The challenge at this site on the Clp protease adapter ClpS from Cyclonatronum is to cover greasy side chains while satisfying the polar and charged groups among them. The surface is largely helical, with adjoining loops, and the binder is a nanobody. All structures and binding verdicts here are predictions, untested by experiment.

Target: MKTIQSPGDPVSKSLFQRFSGPQEYDPENEDSFGPAEEVKDKVEEPPRYVVYLLNDDYSTFDFVVHVLVSIFRKSVEDAIRITNEVHHKGKGVCGMYTRQIAETKIMLVEEASSSAGFPLRAVMEEA

Starting nanobody: EVQLVESGGGLVQAGGSLRLSCVASGITVSDAVLAWYRQPPGNERDWVATIKEELALYADSVKGRFTVSRDNAKNTLYLQMNSLEPEDTATYYCWDTENYIWGQGTLVTVSS

Structure prediction before any mutation:
Amino acid sequence: MKTIQSPGDPVSKSLFQRFSGPQEYDPENEDSFGPAEEVKDKVEEPPRYVVYLLNDDYSTFDFVVHVLVSIFRKSVEDAIRITNEVHHKGKGVCGMYTRQIAETKIMLVEEASSSAGFPLRAVMEEA
Amino acid sequence: EVQLVESGGGLVQAGGSLRLSCVASGITVSDAVLAWYRQPPGNERDWVATIKEELALYADSVKGRFTVSRDNAKNTLYLQMNSLEPEDTATYYCWDTENYIWGQGTLVTVSS
């Protein structure tokens, strides 16, 4: 018998509140869902937000690429390119999303960074 | 339905080696973005390694000692752990970043 659909049961207490690592897409709490480029209903100009990663002096290249492939679902080539933009230009564009999805992505970055001991941050701006 | 099952954990002396396995079903390991995390006793879960295509990424604390790899024919993700230290003691988890699925974990204990 499999465990309930939660992740494996390594330690029962905080697994459902996992702070490190990527969480889930959160389209079910927003009228639009999925990637920023997808809108189920035809809605005139839903608000869009651009999410950026910000450079800092401590986060490693590998960690930033990890965030981009795991949270922002970037291709290998794009994740490396964006990581270099963060390093050289001070910030890099990670994607464009509806407000709730952008907020979720920022939260996932903060959780992953805190768990890994890095100060990497994401911010959002209305497009 | 995606499932991940870790194995290969156990008790090992410092300086030793272990190889962890994560057998996947419901996904194709070669197409997936998979990660290893670990949770030391009484602590939060820490990122260890990520693999996507030919790209392997590591936390600084394990770089040079751990190697992530996969066997596509067996649909299995591996973590080779060398030069183990007591600080590597943790439950190790396989993570599917796209489907948000964790395995059940496998305990590694490194004694001094």

Numbering runs sequentially along each chain, without an antibody scheme. Substitutions are always in the binder. Each variant is built on and compared with the template, the best design so far, and is discarded unless it replaces that template.

## Variant 1

Problem: V33 in CDR1 grazes the target's V69, A56 in CDR2 grazes its D62, and the backbone of E98 in CDR3 hydrogen-bonds to its R73. What's the verdict on V33T/A56T/E98D?

Solution: Unfavourable, with much weaker predicted binding. No reliable pose emerges, and the old contacts do not explain why such modest changes cost so much.

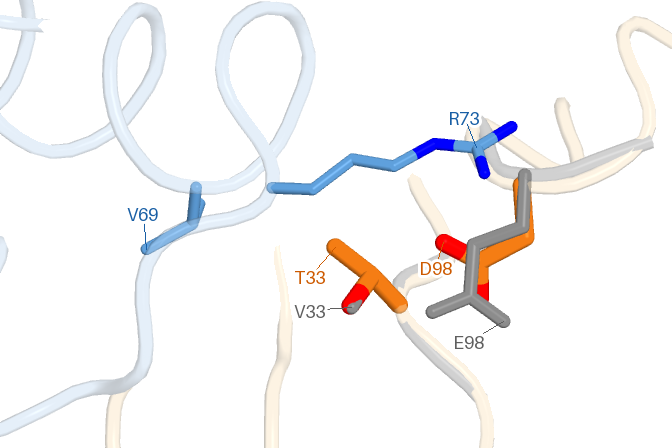
E98D and V33T on the template's pose near V69 and R73, with old side chains gray, new ones orange and target residues blue. Dashes in these pictures mark polar contacts in a single prediction; the text goes by what most predictions agree on, which may be fewer bonds.

## Variant 2

Problem: V33 and E98 are as before, while Y100 in CDR3 brushes the target's R73. Claim: V33T/E98D/Y100D and the template bind about equally. True or false?

Solution: False; the variant is predicted to bind far better and becomes the template. The pose shifts. T33 settles against the target's V69, D100 meets its F16, and D98 only skims R73. The binder's Y37 and W95 gain contact with H66 and S70, respectively. This broader coverage of the helix may explain the gain.

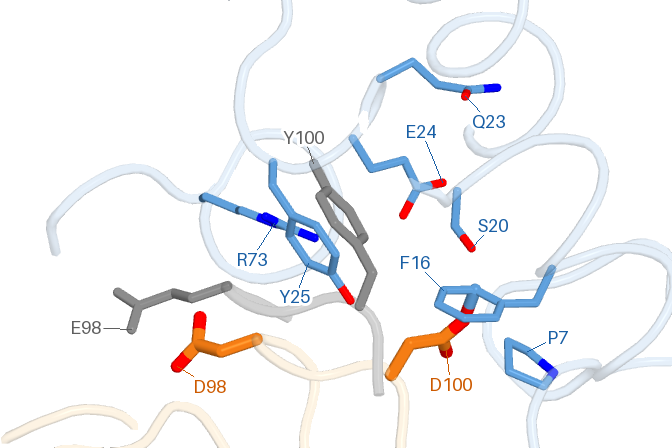
Y100D and E98D with target residues including F16 and R73.

## Variant 3

Problem: A56 lightly touches the target's D62, and D100 rests against its F16. Suppose A56T/D100N were introduced. What would happen to binding?

Solution: It would likely improve, and this becomes the template. The pose shifts again, with T56 still marginal and N100 lacking a steady partner, so their contacts do not explain the gain. However, this design differs from variant 1 only at position 100: in this background, the predictions strongly prefer asparagine to tyrosine.

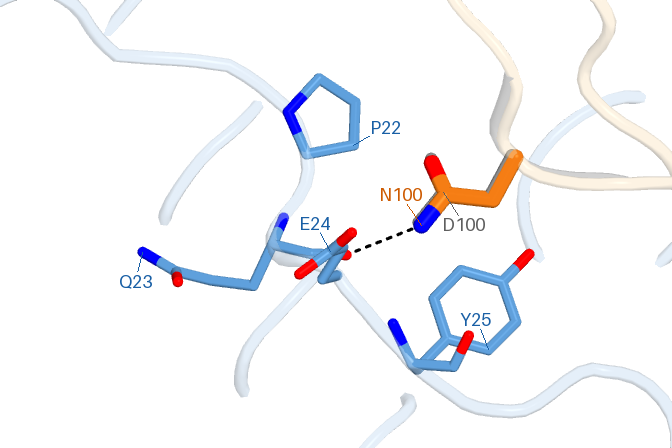
D100N near target residues P22, Q23, E24 and Y25, with the old binder laid onto the new pose.

## Variant 4

Problem: T33 contacts the target's V69, the backbone of Y58 in CDR2 bonds to its D62, and W95 in CDR3 lies against its S70. What's the verdict on T33M/Y58E/W95F?

Solution: Unfavourable; predicted binding falls sharply, with no dependable pose. Glutamate may repel D62, and the smaller ring may cover S70 less well.

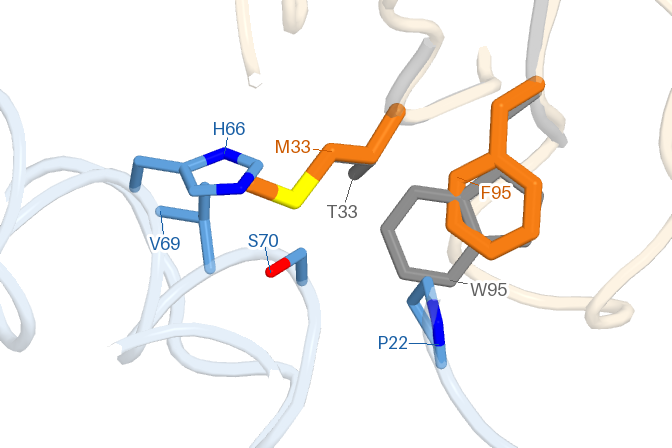
T33M and W95F on the template's pose near target residues H66, V69 and S70.

## Variant 5

Problem: Y58 and D98 make backbone hydrogen bonds to the target's D62 and R73, respectively, while N100 has no steady partner. Claim: Y58W/D98G/N100Y binds about as well as the template. True or false?

Solution: False; it is predicted to bind far worse and finds no convincing pose. Tyrosine at 100 already fared poorly in variant 1, and glycine may loosen the loop.

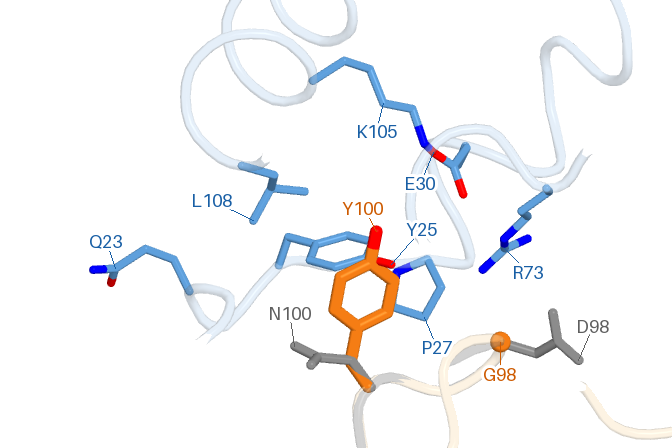
N100Y and D98G on the template's pose near target residues including Y25 and R73.

## Variant 6

Problem: K52 in CDR2 lies across the target's V69, S75 and V76, and D98 holds its R73 through the backbone. Suppose K52D/D98I were introduced. How would binding respond?

Solution: It would probably weaken greatly, and the pose is unresolved. Lysine's long hydrocarbon stem can cover valines, which short, charged aspartate presumably cannot, though D98I may also contribute.

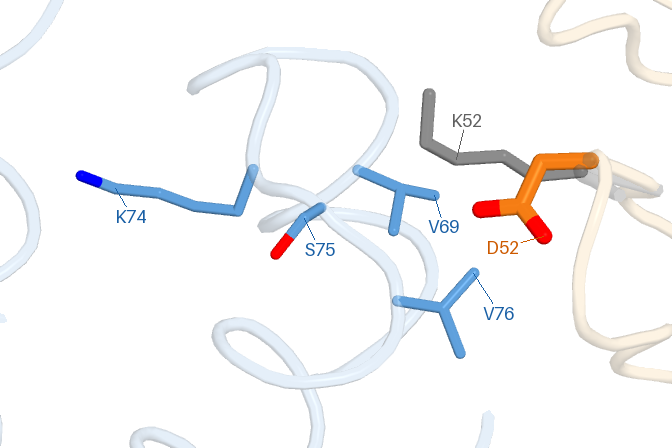
K52D on the template's pose beside target residues V69, K74, S75 and V76.

## Variant 7

Problem: T33, K52 and CDR2's L55 together cover the target's V69, S75 and V76. What's the verdict on T33W/K52D/L55W?

Solution: Unfavourable, with a large predicted loss and no trustworthy pose. K52D is again a suspect, but the tryptophans could also crowd this patch.

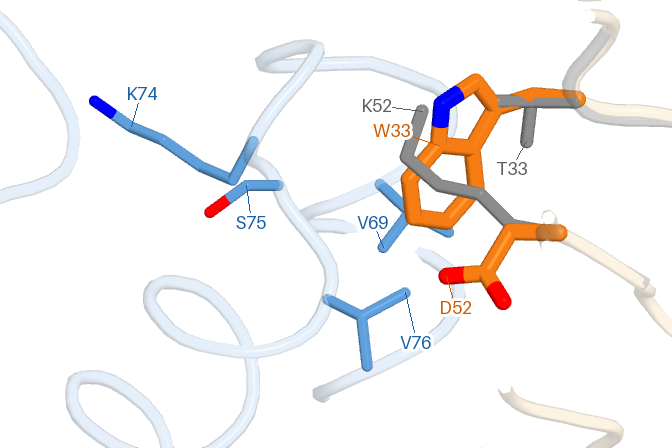
T33W and K52D on the template's pose near target residues V69, S75 and V76.

## Variant 8

Problem: T33 touches the target's V69, T50 in CDR2 hydrogen-bonds to its H66, and the D98 backbone bonds to its R73. Claim: T33V/T50A/D98N leaves binding about the same. True or false?

Solution: False; modelled binding is far worse, without a credible pose. Alanine lacks the hydroxyl to engage H66, a plausible cause that this combination cannot isolate.

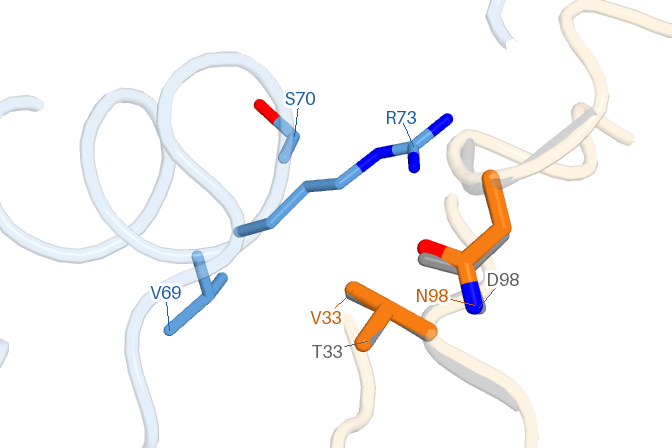
D98N and T33V on the template's pose near target residues V69, S70 and R73.

## Variant 9

Problem: A35 in CDR1 just reaches the target's H66, and L55 leans on its V76. Suppose A35E/L55Q were introduced. What would happen to binding?

Solution: It would probably weaken a great deal. E35 gains a hydrogen bond to H66 and Q55 keeps contact with V76, but the pose shifts. The binder's Y37 and T50 lose their bonds to H66, and T33 leaves V69. The new bond apparently displaces a better arrangement.

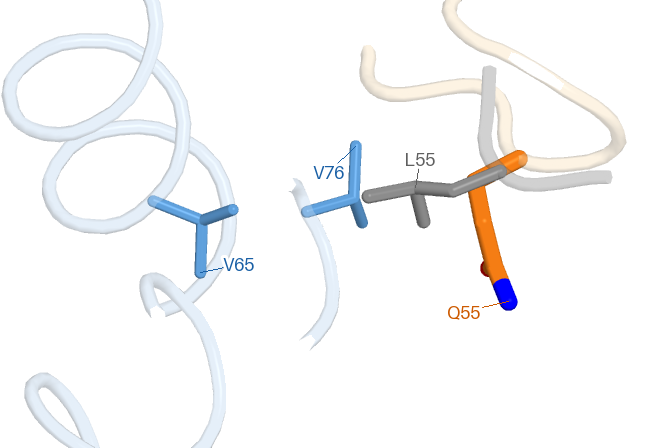
L55Q beside target residues V65 and V76.

## Variant 10

Problem: E53 in CDR2 contacts the target's V76, while N99 and N100 in CDR3 have no lasting partners. What's the verdict on E53L/N99R/N100Y?

Solution: Unfavourable; computed binding is much weaker and the pose uncertain. Leucine might seem suited to a valine, but any benefit could be masked by tyrosine at 100 or by arginine near the target's positive R73.

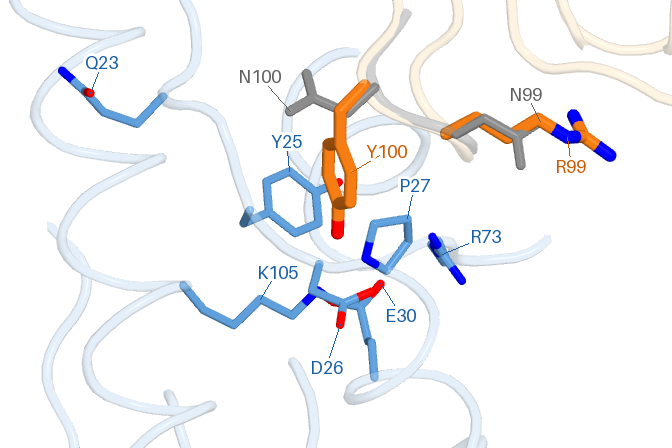
N100Y and N99R on the template's pose near target residues including Y25, E30 and R73.

## Variant 11

Problem: T50 bonds to the target's H66, L57 in CDR2 rests on its D62, V65 and H66, and N100 is unengaged. Claim: T50Q/L57D/N100W and the template bind about equally. True or false?

Solution: False; the variant is expected to bind far worse, with no settled pose. L57D trades hydrophobic coverage for a negative charge beside D62, a likely contributor.

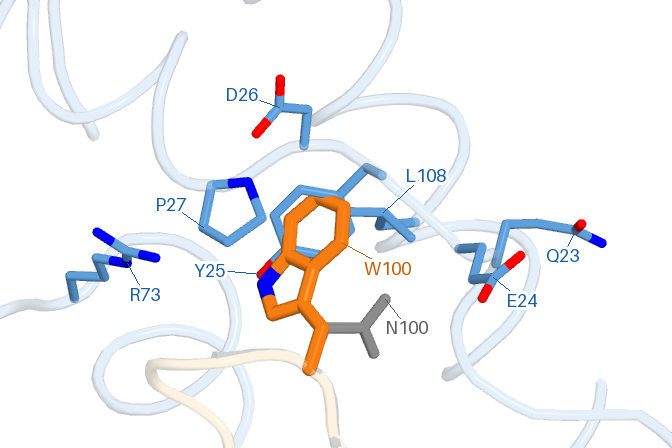
N100W on the template's pose near target residues including Q23, Y25 and R73.

## Variant 12

Problem: T97 in CDR3 sits against the target's S70, and N100 makes no steady contact. Suppose T97N/N100M were introduced. How would binding change?

Solution: It would probably drop steeply, and no reliable pose is found. Threonine's branched shape may fit S70 better, or position 100 may tolerate bulk poorly.

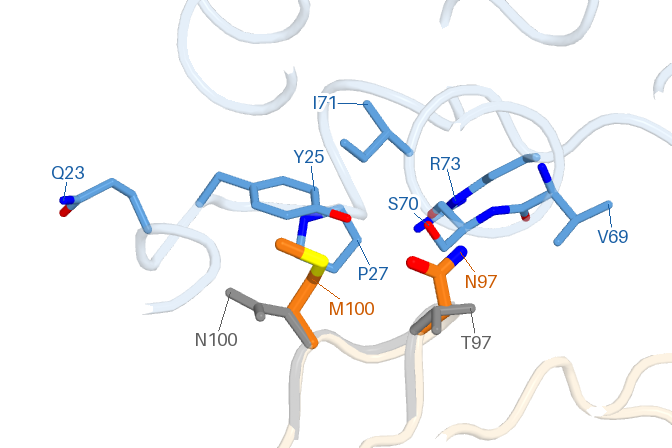
N100M and T97N on the template's pose near target residues including Y25, S70 and R73.

## Variant 13

Problem: T50 and the Y58 backbone bond to the target's H66 and D62, respectively, and T97 touches its S70. What's the verdict on T50L/Y58K/T97Y?

Solution: Unfavourable, with weaker predicted binding in a different pose. Y97 lies against the target's T104, K105 and L108 and hydrogen-bonds to K105. L50 grazes T104, M107 and L108, while K58 has no steady partner. These contacts apparently fail to make up for the original ones.

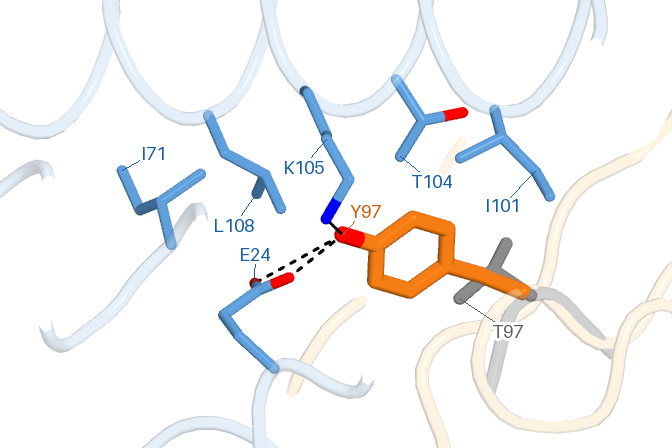
T97Y near target residues T104, K105 and L108, with the old binder laid onto the new pose.

## Variant 14

Problem: T97 contacts the target's S70, and N100 has no fixed partner. Claim: T97S/N100R binds about as well as the template. True or false?

Solution: False; predicted binding is far worse, with no dependable pose. Serine gives up a methyl group that may help packing, while arginine adds both length and charge at 100.

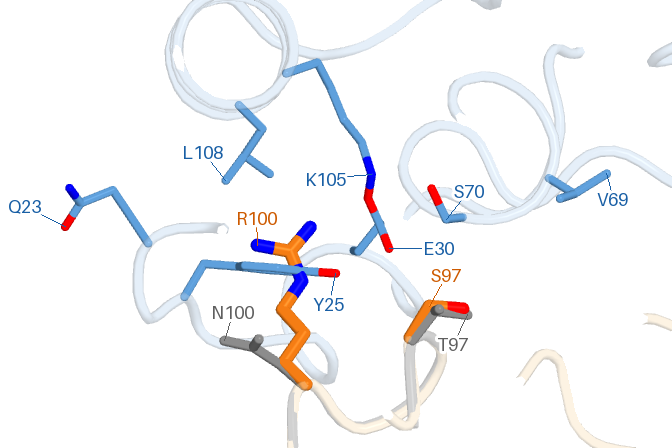
N100R and T97S on the template's pose near target residues including Y25, S70 and K105.

## Variant 15

Problem: E53 touches the target's V76, L57 spans its D62, V65 and H66, and N100 is free. Suppose E53Y/L57F/N100F were introduced. What would happen to binding?

Solution: It would probably weaken severely, and no convincing pose appears. The rigid rings may not fit where the smaller side chains did.

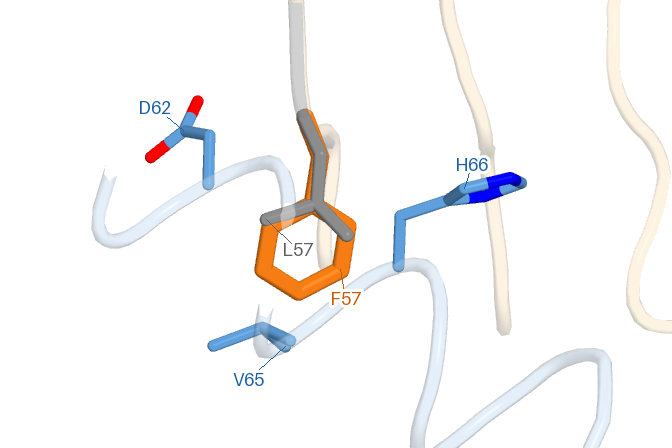
L57F on the template's pose against target residues D62, V65 and H66.

## Variant 16

Problem: T50 bonds to the target's H66, T56 skims its D62, and N99 lacks a steady contact. What's the verdict on T50D/T56I/N99G?

Solution: Unfavourable, with far weaker modelled binding and no secure pose. Aspartate can accept a hydrogen bond, but burying its charge may be costly, and the other substitutions could share the blame.

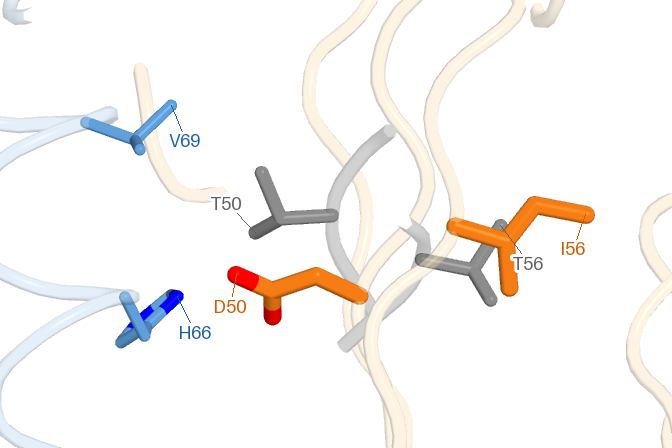
T50D and T56I near target residues H66 and V69.

## What this site asks of a binder

The best design is variant 3, which carries V33T/A56T/E98D/Y100N. It is predicted to bind far better than the starting nanobody, with a confidently modelled interface.

Final nanobody: EVQLVESGGGLVQAGGSLRLSCVASGITVSDATLAWYRQPPGNERDWVATIKEELTLYADSVKGRFTVSRDNAKNTLYLQMNSLEPEDTATYYCWDTDNNIWGQGTLVTVSS

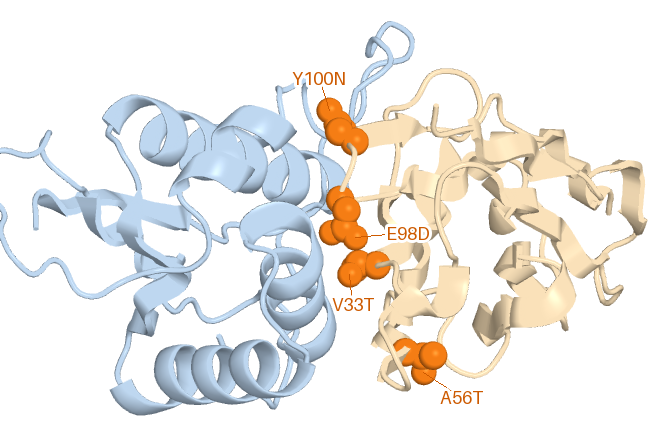
The final complex, with the target pale blue, the binder pale orange and side chains that differ from the start as orange spheres.

The predictions favor surrounding the target's H66 with uncharged hydrogen-bonding groups: the binder's framework Y37 and W47, plus small T50. W47 also covers the target's D62 and F63, and aliphatic L57 covers D62, V65 and H66. The negative D62 pairs with the binder's positive K63 and its Y58 backbone.

The target's V69 and V76 appear to suit hydrocarbon surface, supplied by compact T33, L55 and the stems of K52 and E53. Its S70 is covered by the binder's large W95 and branched T97. Backbone bonds from the binder's D98 and R45 to the target's R73 and S115 complete the interface.

Position 100 does best with a small polar residue, despite having no steady contact in the final design. The predictions discourage bulk there, acids at 52, 57 or 58, replacing T50, and adding a bond to H66 at the expense of existing ones. Only the preference for asparagine over tyrosine at 100 is isolated; the other cautions are inferred from combined substitutions.